# A nanobody against the strand edge and helices of RelE

The nanobody covered a surface of the Microgenomates group addiction module toxin RelE where the edge of an N-terminal strand lay beside a helical patch. All structures and changes in binding described here were predicted by computer, with nothing measured at the bench.

Target sequence: MYEIILSPLAVKRYKRIGTKEQPKADRKIESLSNNPFIGKALSGEYKGRFSLRAWPLRIIYTIDREAQTVTIITINYRGSVYKN

Starting nanobody: QVQLQESGGGLVQAGSSLRLACAATGSIRYINIMGWYRQAPGKQRGMVAIIKSDGTINYADSVKGRFTISRDNAKNTVYLQMNSLKPEDTATYYCHAGIEVSGLPPGFYKLYWGQGTQVTVSS

Folding the sequences together gives this model.
Amino acid sequence: MYEIILSPLAVKRYKRIGTKEQPKADRKIESLSNNPFIGKALSGEYKGRFSLRAWPLRIIYTIDREAQTVTIITINYRGSVYKN
Amino acid sequence: QVQLQESGGGLVQAGSSLRLACAATGSIRYINIMGWYRQAPGKQRGMVAIIKSDGTINYADSVKGRFTISRDNAKNTVYLQMNSLKPEDTATYYCHAGIEVSGLPPGFYKLYWGQGTQVTVSS
């Protein structure tokens, strides 16, 4: 029902998903098309965004009910830490 | 406005070959990633092969050495050459693509799935 759109940052991250994680990531993203409210709503400065766990990944996204779109803002590996 | 259409599936005997094609049509600016996934009854959809815009190719371990993904950018088409087919390869095969379409800001992509094509391998 909802169309899935990836922001430029999300596209960059999506391309870097490892082979073992790719099928799970794709299944989780597709589940948002069916029901975008399965993620947890974020609060504070991130109000209006949602988080969906796809261990070891975390998907951050927004919902536009009028347009019937989900925009993936970023996809992060859990425990991603700046190492430089 | 963009459609992915798979073709080339069928019923074949073990040891045979098939070639799947997936053509992307519509208002396409750029195709970032294309690939093949498959789903057998009672199982989750799994990755088979992915080809990225920079030429990087990834295969599932179960198909390495038997399957080859390739891309014809002039036709916006990805192919899956499937050799030495086994009954375990029986599944619905789906094309998947990330596509920059007209009407989105630059760098934003939509994800698309094809409707699937059935591959059945009998022993």
């Amino acid at each position: 029902m909802y169309e899935i759109i990836l922001s430029p940052l999300a596209v960059k991250r999506y391309k870097r998903i490892g082979t073992k994680e790719q099928p799970k990531a794709d299944r989780k993203i597709e589940s948002l098309s069916n029901n975008p409210f399965i993620g947890k709503a974020l609060s504070g400065e991130y109000k209006g965004r949602f988080s969906l766990r796809a261990w070891p990944l975390r998907i951050i996204y927004t919902i536009d009910r009028e347009a019937q779109t989900v925009t993936i803002i970023t996809i992060n590996y859990r425990g991603s830490v700046y190492k430089n | 406005q963009v459609q992915l259409q798979e073709s080339g599936g069928g019923l074949v005997q073990a040891g045979s070959s098939l070639r799947l094609a997936c053509a992307a049509t519509g208002s396409i600016r750029y195709i970032n990633i294309m690939g093949w996934y498959r789903q057998a009854p009672g199982k989750q959809r799994g990755m088979v092969a992915i080809i990225k815009s920079d030429g990087t190719i990834n295969y599932a371990d179960s198909v390495k050495g038997r399957f080859t993904i390739s891309r014809d950018n002039a036709k916006n088409t990805v192919y899956l050459q499937m050799n030495s087919l086994k009954p375990e390869d029986t599944a619905t095969y789906y094309c998947h693509a990330g596509i920059e379409v007209s009407g989105l800001p630059p760098g934003f992509y939509k994800l698309y799935w094809g409707q699937g094509t059935q591959v059945t391998v009998s022993s």

Numbering is sequential along each chain and follows no antibody scheme. In the starting model, CDR3 paired with the target's strand through backbone hydrogen bonds at Ile4 and Leu6, while CDR1, CDR2 and the framework met the helices. Each mutant was compared with the parent sequence, meaning the best design up to that point.

## CDR3 over the target's Ile5 and Glu3

L104Q replaced a CDR3 leucine that rested against the target's Ile5. The mutant underperformed the parent sequence in silico. Gln104 only grazed Ile5, probably because a polar amide is a poor partner for a hydrocarbon side chain.

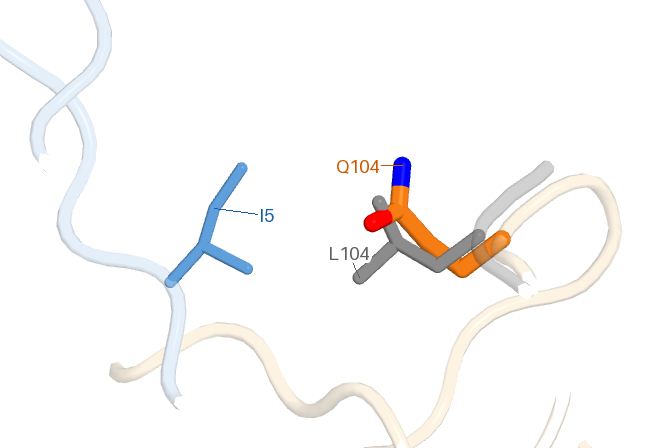
L104Q beside the target's Ile5, with the old side chain in gray, the new one in orange and the target residue in blue. Only one of the repeated predictions is pictured each time, with dashes for its possible hydrogen bonds; a bond that most other predictions lack is treated as absent in the text.

L104S exchanged the same leucine on Ile5 for serine. This swap underperformed by a wide margin, and the nanobody could not be placed reliably on the target. Serine is both short and polar, so it plausibly gave up even more nonpolar contact than glutamine had.

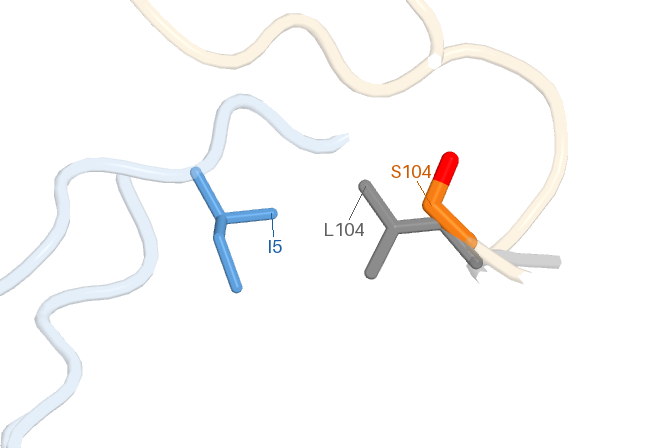
L104S overlaid on the parent's pose, near the target's Ile5.

K110D changed a CDR3 lysine that formed a salt bridge with the target's Glu3 and lay against Ile5. In silico, it fell far below the parent. No dependable pose emerged, but aspartate would be expected to repel Glu3, and it lacks the long carbon chain that lysine laid on Ile5.

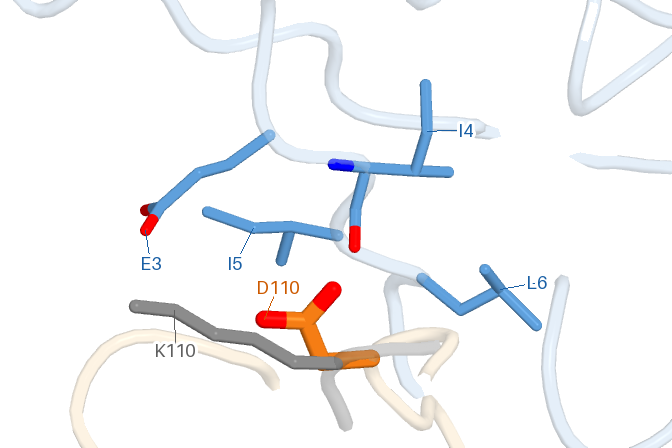
K110D superimposed on the parent's pose, with the target's Glu3, Ile4, Ile5 and Leu6.

## CDR2 at the helices and CDR3 along the strand

In CDR2, I50V shortened an isoleucine that touched the target's Gln22. The mutant underperformed. Val50 made no consistent contact with the target, suggesting that isoleucine's extra carbon had supplied the reach.

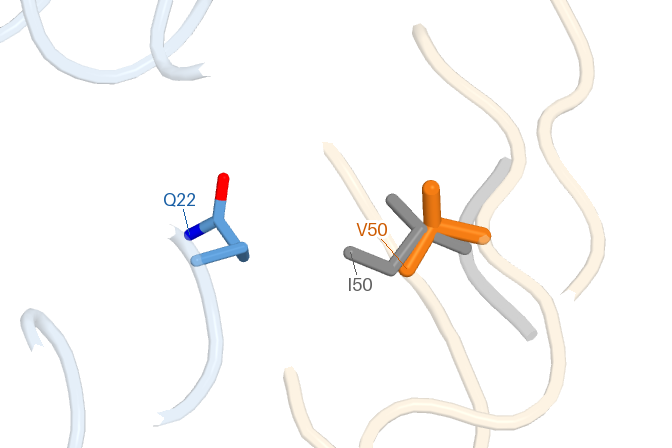
I50V and the target's Gln22.

F108N swapped the CDR3 phenylalanine that covered the target's Ile5, Ser7 and Pro8. The parent sequence outperformed it by a long way. The modelled complex was too uncertain to read contacts from, though a small amide presumably could not replace the ring's broad nonpolar face.

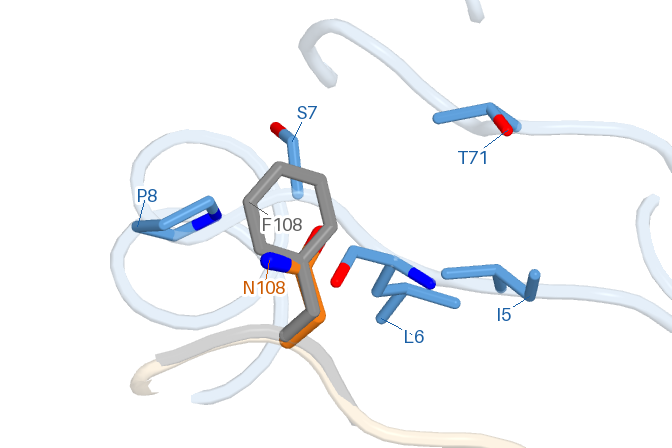
F108N with the target's Ile5, Leu6, Ser7, Pro8 and Thr71.

K110N put a neutral residue in place of the lysine that engaged the target's Glu3 and Ile5. It underperformed heavily and gave no trustworthy pose. Charge repulsion alone therefore seemed insufficient to explain the aspartate result, since both swaps removed lysine's positive charge and its length. Either loss could have mattered.

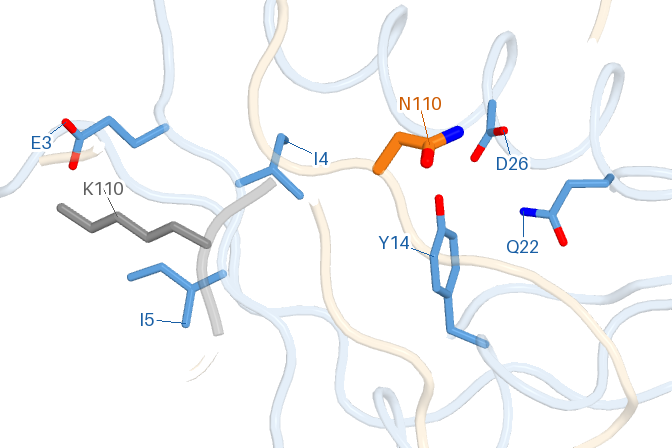
K110N laid onto the parent's pose, with target residues including Glu3, Ile4 and Ile5.

Y59H altered a CDR2 tyrosine that only brushed the target's Thr19. Mutant and parent came out about level in silico, and the parent was retained. His59 had no stable target contact, and the binder's Ile50 lost its contact with Gln22. Position 59 appeared peripheral, and the result cautioned against blaming the I50V outcome wholly on the Gln22 contact.

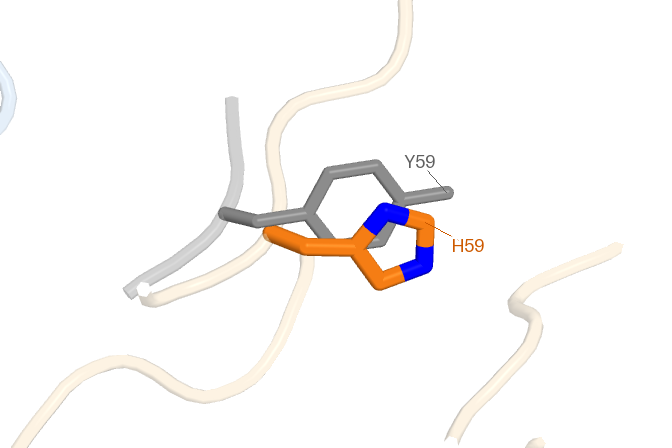
Y59H, with no target residue near enough to be drawn.

L104F placed an aromatic ring where the binder's leucine met the target's Ile5. This mutant underperformed. Phe104 still leaned on Ile5, so the contacts did not explain the drop. Taken with glutamine and serine, it suggested that the site preferred leucine's shape as well as its nonpolar character.

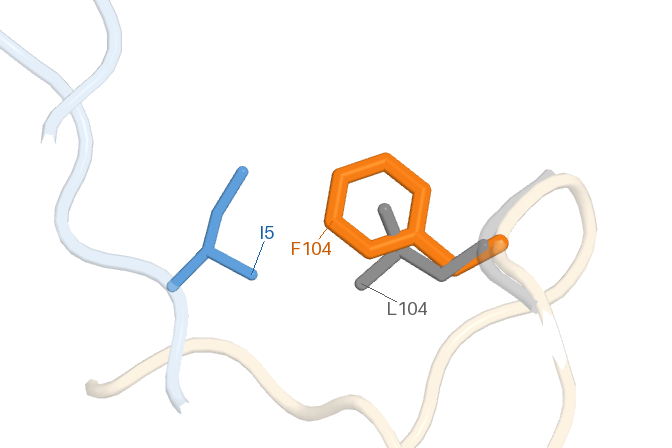
L104F next to the target's Ile5.

## CDR3 around the target's Pro8 and Val11

G107D added a side chain to a CDR3 glycine that skimmed the target's Leu6, Ser7, Pro8 and Val11. The parent outperformed the mutant. Asp107 did contact Pro8, but a charge beside this largely nonpolar patch, or the loss of glycine's backbone freedom, may have outweighed that gain.

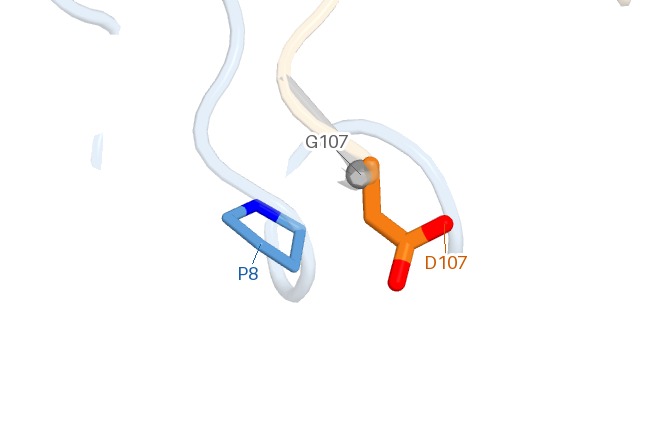
G107D beside the target's Pro8.

F108W enlarged the binder's ring over the target's Ile5, Ser7 and Pro8. It outperformed the parent in silico and became the new parent sequence. Trp108 kept those contacts and also reached Leu6 and Thr71. The larger indole probably covered more of the patch, consistent with the poor showing of asparagine.

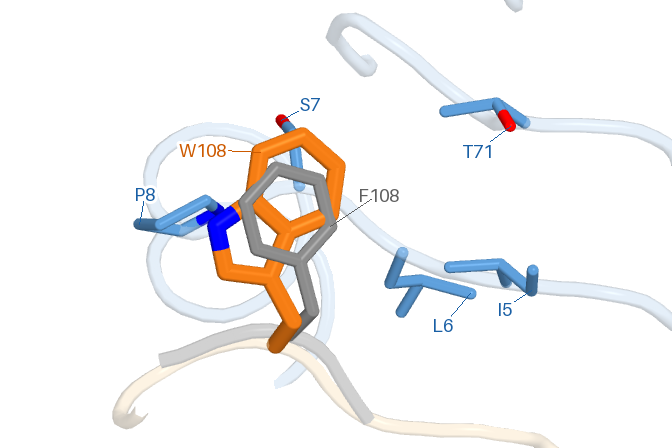
F108W among the target's Ile5, Leu6, Ser7, Pro8 and Thr71.

Y109H changed the neighboring CDR3 tyrosine, which shared a backbone hydrogen bond with the target's Leu6 and touched Val11. The swap outperformed its parent and was carried forward alongside Trp108. His109 made the same contacts, leaving the gain unexplained. A bond between backbones needs no particular side chain, which may be why a smaller ring was tolerated.

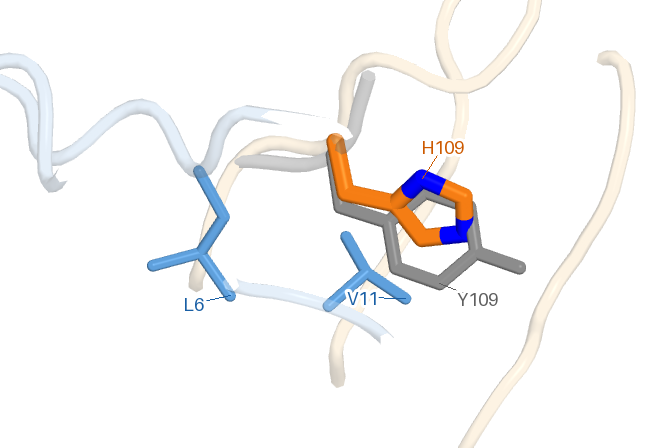
Y109H with the target's Leu6 and Val11.

## The helical face around the target's Tyr14

I33K replaced a CDR1 isoleucine that sat against the target's Tyr14. The result was a large underperformance. Lys33 hydrogen-bonded to Tyr14, but the binder's Leu111 lost its packing on that ring, and its Asn32 lost contact with the target's Lys15. A new polar bond apparently could not pay for disturbing the packing around the tyrosine.

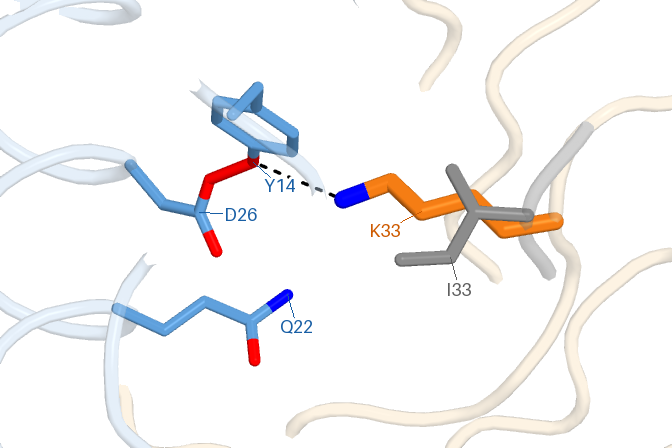
I33K near the target's Tyr14, Gln22 and Asp26.

G98L introduced leucine at a CDR3 glycine that had no persistent contact with the target. In silico the mutant outperformed the parent, so Leu98 joined Trp108 and His109 in the parent sequence. The new side chain settled against the target's Tyr14, likely filling unused space with a nonpolar surface suited to the ring.

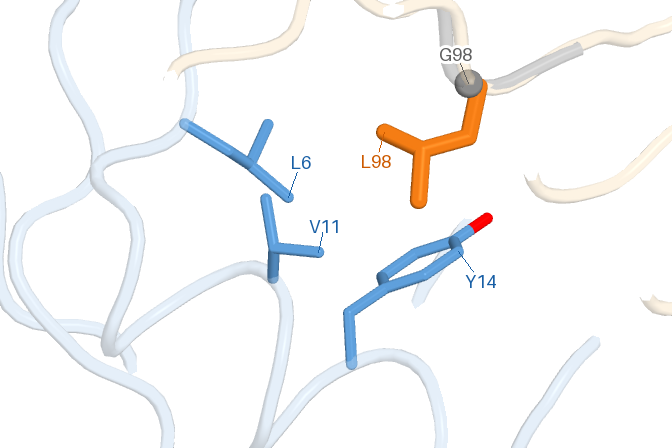
G98L with the target's Leu6, Val11 and Tyr14.

## Both faces of the target's strand

L111I changed a CDR3 leucine that formed a backbone hydrogen bond with the target's Ile4 and, in this parent, nestled among Ile4, Leu6, Tyr14 and Ile29. The mutant underperformed. Ile111 kept the other contacts but lost both the bond and the packing with Ile4. Isoleucine branches closer to the backbone, which may have shifted the strand pairing in this snug site.

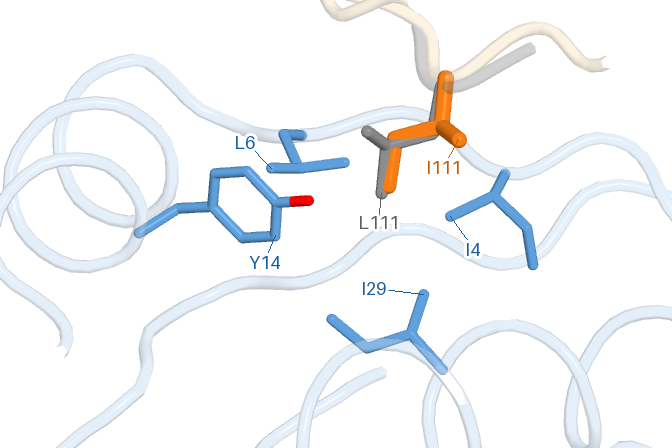
L111I among the target's Ile4, Leu6, Tyr14 and Ile29.

L111W put tryptophan in place of that same leucine between the target's strand and helices. The parent again outperformed the mutant. Trp111 preserved leucine's contacts, touched the target's Asp26 and hydrogen-bonded to Glu30, while the binder's Leu98 gained contact with Leu6 and Val11. These additions did not account for the decline, although the bulky ring may have strained a site better fitted to leucine.

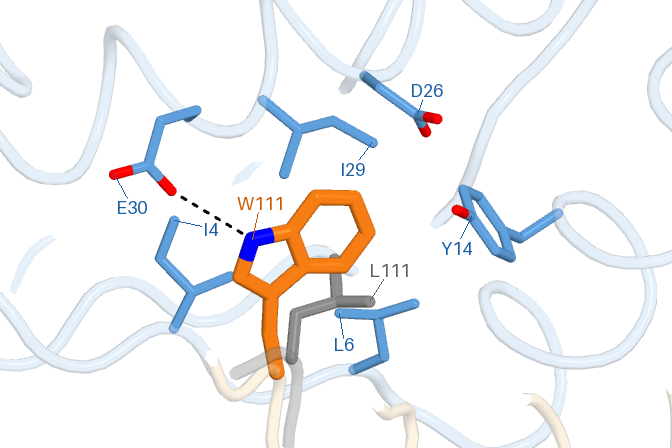
L111W with the target's Ile4, Leu6, Tyr14, Asp26, Ile29 and Glu30.

W108T swapped the tryptophan that, in the current parent, spanned the target's Ile5, Ser7, Pro8 and Thr71. It underperformed in silico. Thr108 touched only Ile5. Elsewhere, the binder's Leu104 left Ile5, Leu111 lost its backbone bond to Ile4, and Asn58 lost a hydrogen bond to the target's Thr19, although the binder's Met47 gained contact with Thr19. A large ring at 108 thus seemed to help seat the surrounding loop.

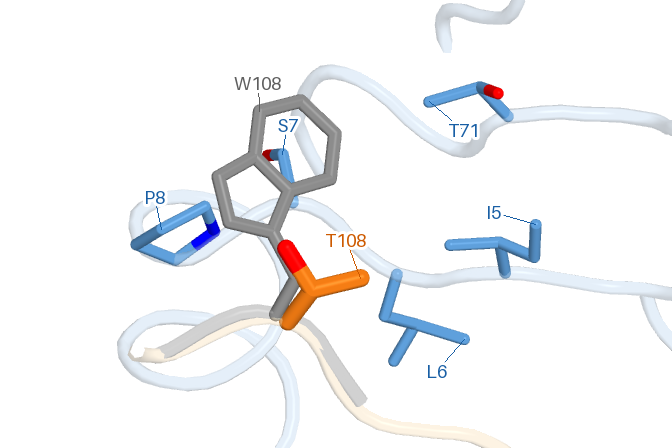
W108T beside the target's Ile5, Leu6, Ser7, Pro8 and Thr71.

## The whole interface

The best design combined G98L, F108W and Y109H. It far outperformed the starting nanobody in silico, and its interface was predicted with confidence.

Final sequence: QVQLQESGGGLVQAGSSLRLACAATGSIRYINIMGWYRQAPGKQRGMVAIIKSDGTINYADSVKGRFTISRDNAKNTVYLQMNSLKPEDTATYYCHALIEVSGLPPGWHKLYWGQGTQVTVSS

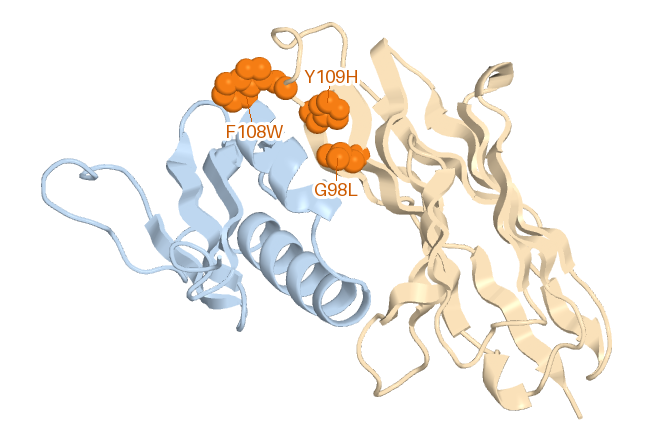
The final complex, with the target in pale blue, the nanobody in pale orange and the side chains changed by G98L, F108W and Y109H as orange spheres.

The predictions favored a CDR3 whose backbone paired with the target's Ile4 and Leu6 through positions 111 and 109, with leucine at 111 and histidine at 109. Along that strand, they preferred a broad aromatic at 108, ideally tryptophan, leucine at 104 over Ile5, and a long, positive lysine at 110 facing Glu3. Around the target's Tyr14, they favored the binder's aliphatic Ile33, Leu98 and Leu111.

They disfavored small or polar replacements at 104 and 108, short neutral or acidic residues at 110, lysine at 33, aspartate for glycine at 107, and valine for isoleucine at 50. Extra nonpolar bulk helped predicted binding at 98 and 108, but aromatics at 104 and 111 did worse than leucine even when they kept or added contacts.